# Substitutions in a nanobody against a Haloarcula AbrB-family protein

The target was an AbrB/MazE/SpoVT family DNA-binding domain-containing protein from Haloarcula: MPADSHTMEVRSGQEVTIRPIKPVGEDAVRVDIEADGVWRLDITREGEIADVVTTRDADGTLADRELPEWIDEVTAKFAQF

The starting binder was a nanobody (VHH): QVQLVESGGGLVQPGGSLRLSCAASGFTVSDYLMSWVRQAPGEGFEWVSSIWGGFVMNDGDSAKGRFTTSRDDAKNTLYLQMSNLQPEDTGVYYCATGGGLSGGSGGTSWGQGTQVTVSS

The site combined the target's N-terminus, its stretch from I18 to V29, and its R45, F78 and F81. In the binder's CDR2 loop, W52, F55 and M57 lay against largely nonpolar surface, while G54 and V56 formed backbone hydrogen bonds with target A3. The binder's L33, W47 and S50 gathered around target P23.

All structures and changes in binding described here were predicted computationally, and none was measured in a lab. Numbering is sequential along each chain and follows no antibody scheme. Each mutant was compared with its parent sequence, the best design up to that point. Residues belong to the binder unless marked as the target's.

## D31G, F55T and G99L

The mutant carrying D31G, F55T and G99L underperformed badly in silico, and the model could not place it reliably. F55 had covered target H6, I18, P20 and F81, a patch that a small, polar threonine probably could not fill, though the other substitutions may have contributed.

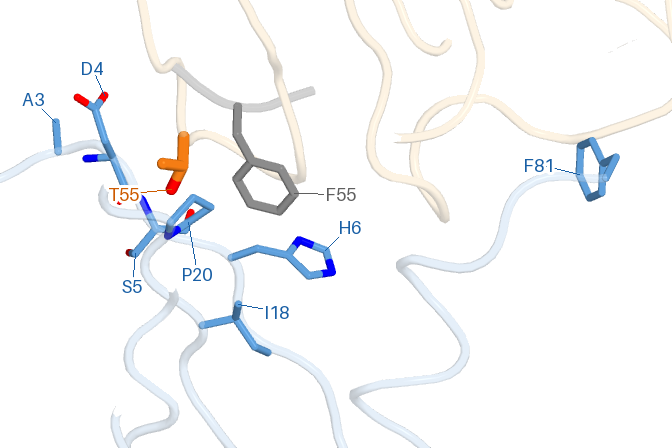
F55T near target H6, I18, P20 and F81, with the old side chain gray, the new one orange and target residues blue. These views use one predicted model apiece and draw its polar contacts as dashes; only those that persist from model to model count as bonds in the text.

## G98L, S102K and G106Y

With G98L, S102K and G106Y, predicted binding was essentially unchanged, so the parent sequence stayed. All three CDR3 positions had only grazed target E26. L98 still did, K102 lay against target F81, and Y106 found no steady partner.

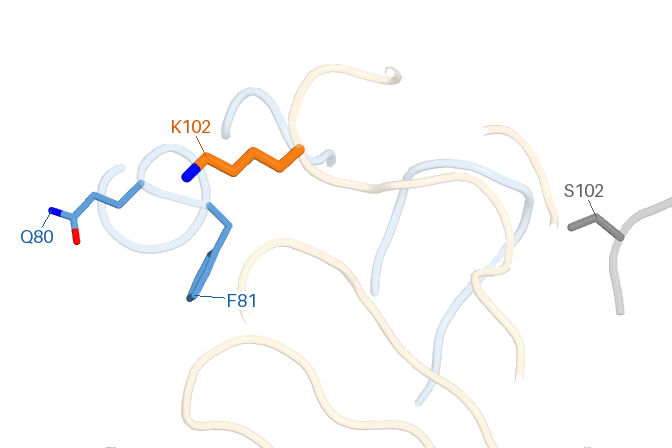
S102K near target Q80 and F81, with the old binder overlaid on the new pose.

## D31R, L33I and G99S

Together, D31R, L33I and G99S outperformed the parent sequence in silico and were carried forward. Where L33 had touched target P23, the β-branched I33 met target D27, A28, V29 and R45. S99 turned a glancing approach into packing against target P23 and G25, with hydrogen bonds to the latter's backbone. R31 kept the backbone hydrogen bond to target R45, and T97 gained a bond to target E26. The new contacts plausibly helped, but no substitution was tested alone.

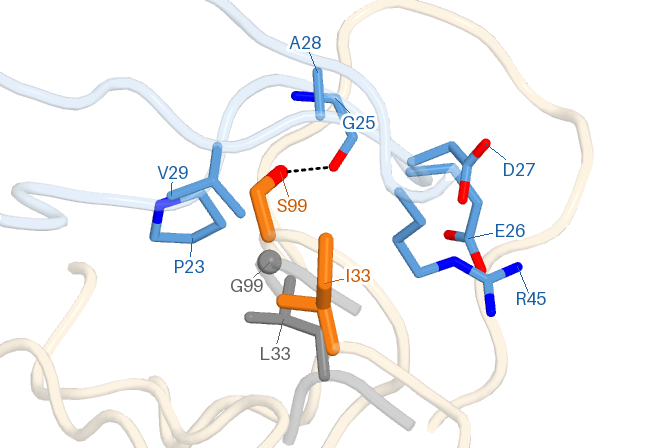
L33I and G99S among target P23, G25, D27, A28, V29 and R45.

## S35G and W52I

S35G and W52I made binding far less likely, by the model, and left no dependable pose. S35 had only brushed target P23, whereas W52 had spanned target V29, R45, F78 and F81. Losing that broad aromatic ring seems the likelier cause.

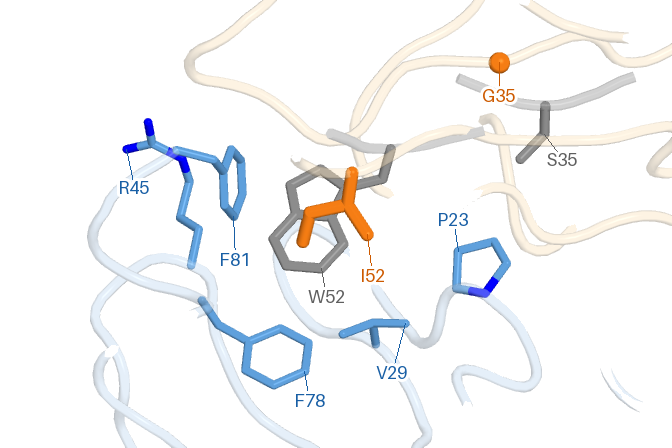
W52I and S35G with target P23, V29, R45, F78 and F81.

## V29L and G54I

The V29L and G54I mutant was more likely to bind, by the model, and became the parent sequence. I54 preserved the backbone bond to target A3 and added a hydrophobic side chain against target F81, a plausible source of the gain. Position 29 made no steady contact before or after. Elsewhere, Y32 settled against target R45, while T97 and T108 lost hydrogen bonds to target E26.

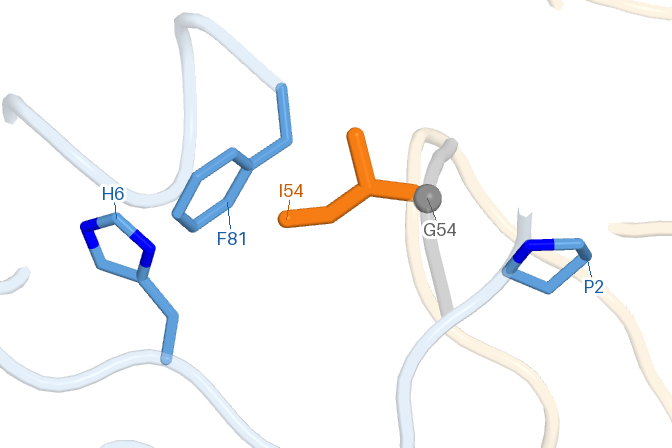
G54I beside target P2, H6 and F81.

## I33L and G98T

Pairing the reversion I33L with G98T underperformed in silico. Leucine returned to target P23, giving up target D27, A28, V29 and R45, and T98 only skimmed target E26. Y32 and S99 also lost some packing, although F55 gained some. This suggests that isoleucine's shape suited position 33 better than its isomer's.

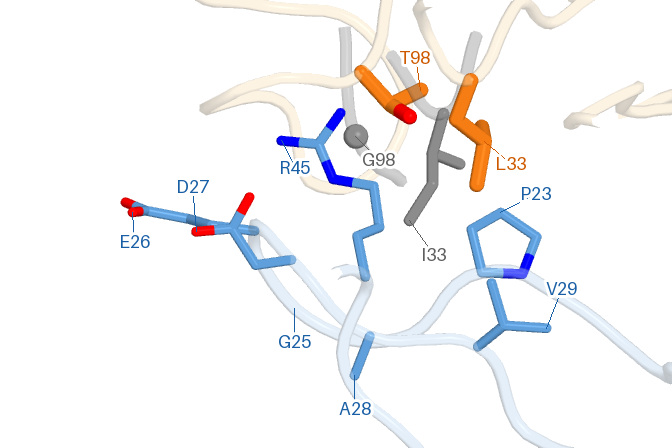
I33L and G98T near target P23, E26, D27, A28, V29 and R45.

## N58H and G107K

N58H and G107K outperformed the parent sequence in silico, and both were kept. Neither new side chain touched the target steadily, so any effect was probably indirect. W52 gained a hydrogen bond to the backbone of target F78, the I54 backbone gained one to target H6, and F55 exchanged target S5 for I18.

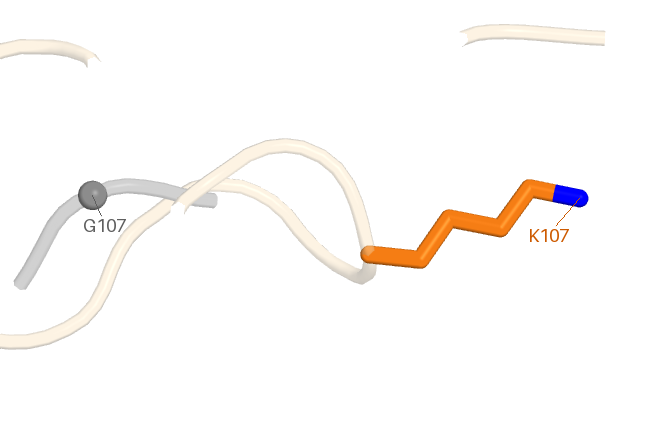
G107K, with the old binder overlaid on the new pose and no target residue near enough to draw.

## V56T, G106P and T108S

The model rated V56T, G106P and T108S about level with the parent sequence, which was retained. Threonine, similar in shape to valine, kept the backbone bond to target A3 and contact with target P2, but no longer packed against target A3 and D4. Positions 106 and 108 stayed off the interface. I51, W52 and I54 also shed contacts, at no evident cost.

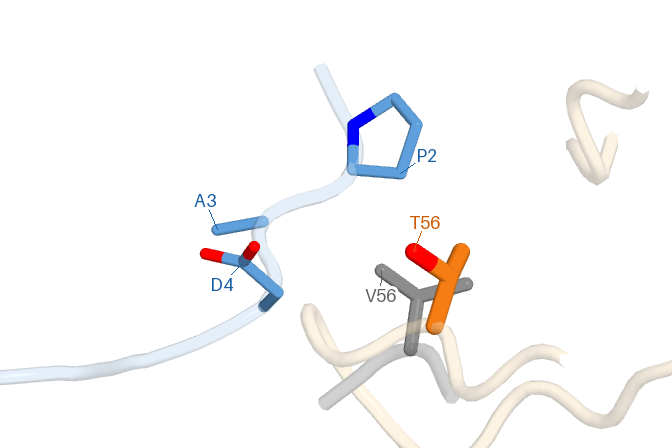
V56T alongside target P2, A3 and D4.

## W52F and I54L

W52F with I54L made little difference in silico and was not adopted. F52 reached the same target residues as tryptophan, although it lacked the ring NH to bond with the backbone of target F78. L54 reproduced isoleucine's contacts. An aromatic ring at 52 therefore appeared to matter more than that hydrogen bond.

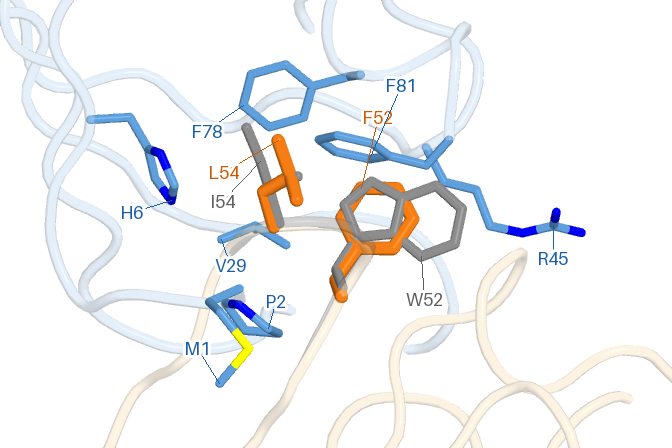
I54L and W52F with target H6, V29, R45, F78 and F81.

## R31L and G98S

R31L and G98S left the nanobody much less likely to bind, by the model. L31 kept the backbone bond to target R45, and S98 rested against target E26. However, Y32 lost target R45, and I33 lost target D27 and A28. CDR1 may have been unsettled, though these changes only partly explain so large a drop.

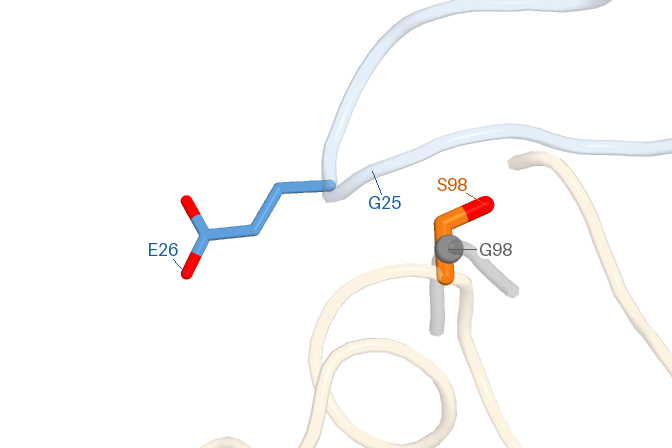
G98S next to target G25 and E26.

## I54L and G103S

Combined with G103S, I54L underperformed in silico. L54 again matched isoleucine's contacts, and S103 made no steady ones. W52 lost its hydrogen bond to target F78, but the W52F mutant had tolerated that loss, so the contacts do not explain this result.

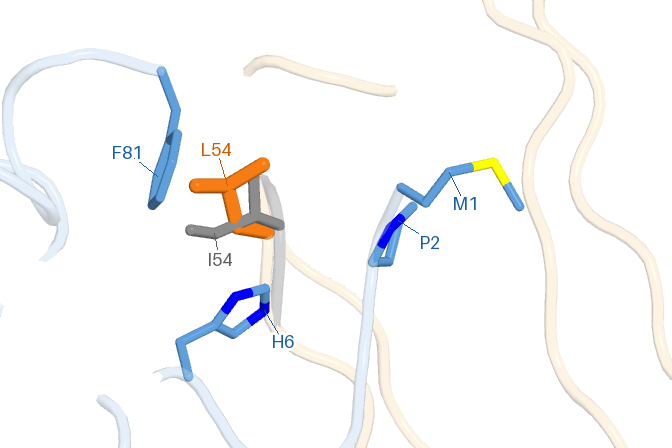
I54L near target M1, P2, H6 and F81.

## G53V and G103R

The model judged the G53V and G103R mutant less likely to bind. V53 gained packing against target R45 and F81, but Y32 lost the former, and W52 lost the latter along with its bond to target F78. Valine may have crowded its neighbours. R103 had no steady contact, though removing a flexible glycine could also have mattered.

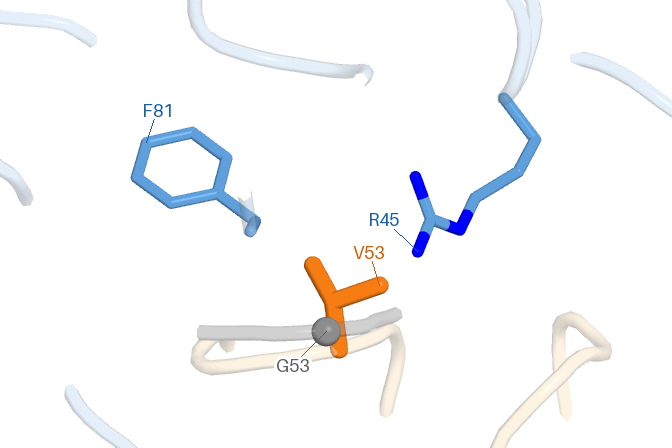
G53V beside target R45 and F81.

## I54T, M57P and G98D

I54T, M57P and G98D underperformed by a wide margin in silico, with no reliable placement. M57 had stretched across target P20, I21, K22 and V29, and proline both shortens that reach and constrains the backbone. A more polar residue by target F81, or an acid near target E26, might also have hurt.

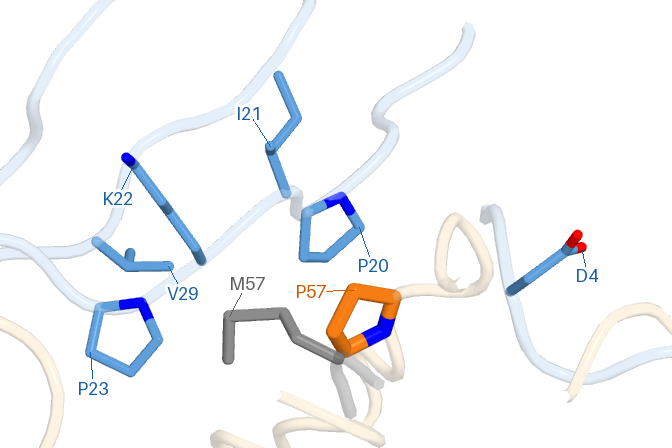
M57P with target P20, I21, K22 and V29.

## V56Y, M57N and S102H

Predicted binding fell steeply with V56Y, M57N and S102H, and the pose was again uncertain. Asparagine is a short, polar stand-in for methionine, and tyrosine may have been too bulky beside target P2, A3 and D4. The serine that had bonded to target E26 was also gone, so the cause could not be isolated.

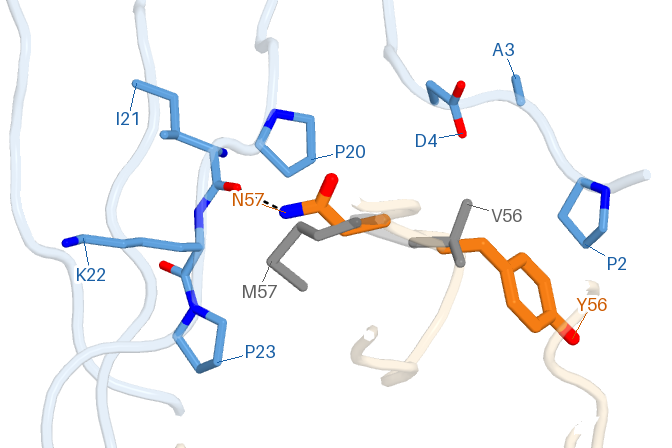
M57N and V56Y near target P2 to D4 and P20 to P23.

## R31D and G104S

The reversion R31D, together with G104S, underperformed in silico. D31 kept the backbone bond to target R45, and position 104 stayed off the interface. Yet Y32 lost its packing on target R45, and W52 and I54 lost their bonds to target F78 and H6, respectively. As with R31L, this hinted that arginine supported nearby contacts indirectly.

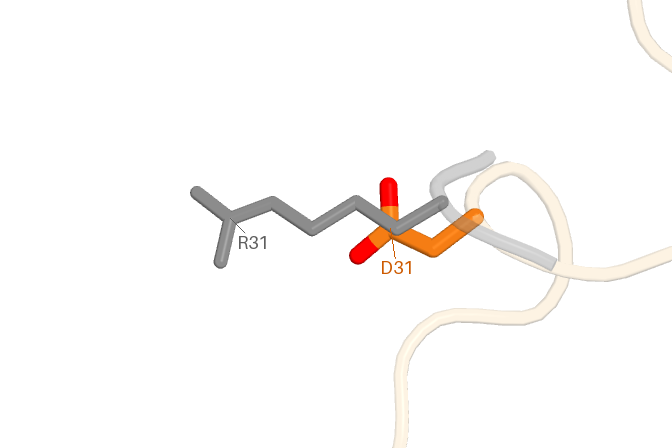
R31D, with no target residue near enough to draw.

## S50R and F55I

With S50R and F55I, the nanobody was far less likely to bind, by the model, and no trustworthy pose emerged. F55 had contacted target H6, I18, P20, K77, F78 and F81, probably too wide a surface for isoleucine. Arginine may also have overfilled the space that serine occupied against target P23.

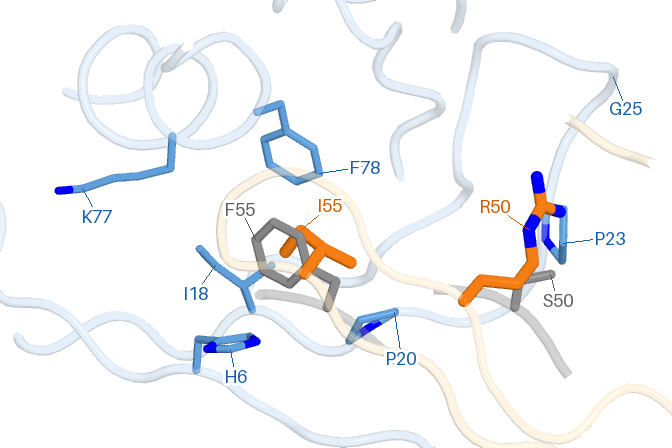
F55I and S50R among target H6, I18, P20, P23, K77 and F78.

## The final design

The best design overall was: QVQLVESGGGLVQPGGSLRLSCAASGFTLSRYIMSWVRQAPGEGFEWVSSIWGIFVMHDGDSAKGRFTTSRDDAKNTLYLQMSNLQPEDTGVYYCATGSGLSGGSGKTSWGQGTQVTVSS

It carried V29L, D31R, L33I, G54I, N58H, G99S and G107K. It far outperformed the starting nanobody in silico, and its interface was predicted with moderate confidence.

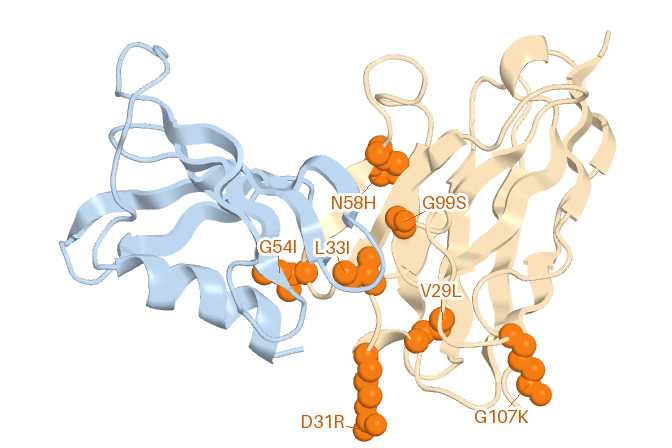
The final complex, with the target pale blue, the binder pale orange and side chains that differ from the start as orange spheres.

## What this target wants from a binder

The predictions favored a hydrophobic CDR2: an aromatic ring at 52 against target V29, R45, F78 and F81, phenylalanine at 55 over target H6, I18 and P20, and methionine at 57 along target P20 to K22. A branched aliphatic residue at 54 covered target F81, while the backbones of 54 and 56 paired with target A3. Around that core, the model preferred arginine at 31, isoleucine at 33 against target D27 to V29, and serine at 99 bonding to target G25.

Because substitutions always came in groups, these preferences remain inferences. The predictions argued against removing the rings at 52 or 55, shortening 57, adding bulk at 50, 53 or 56, and replacing R31 or G103.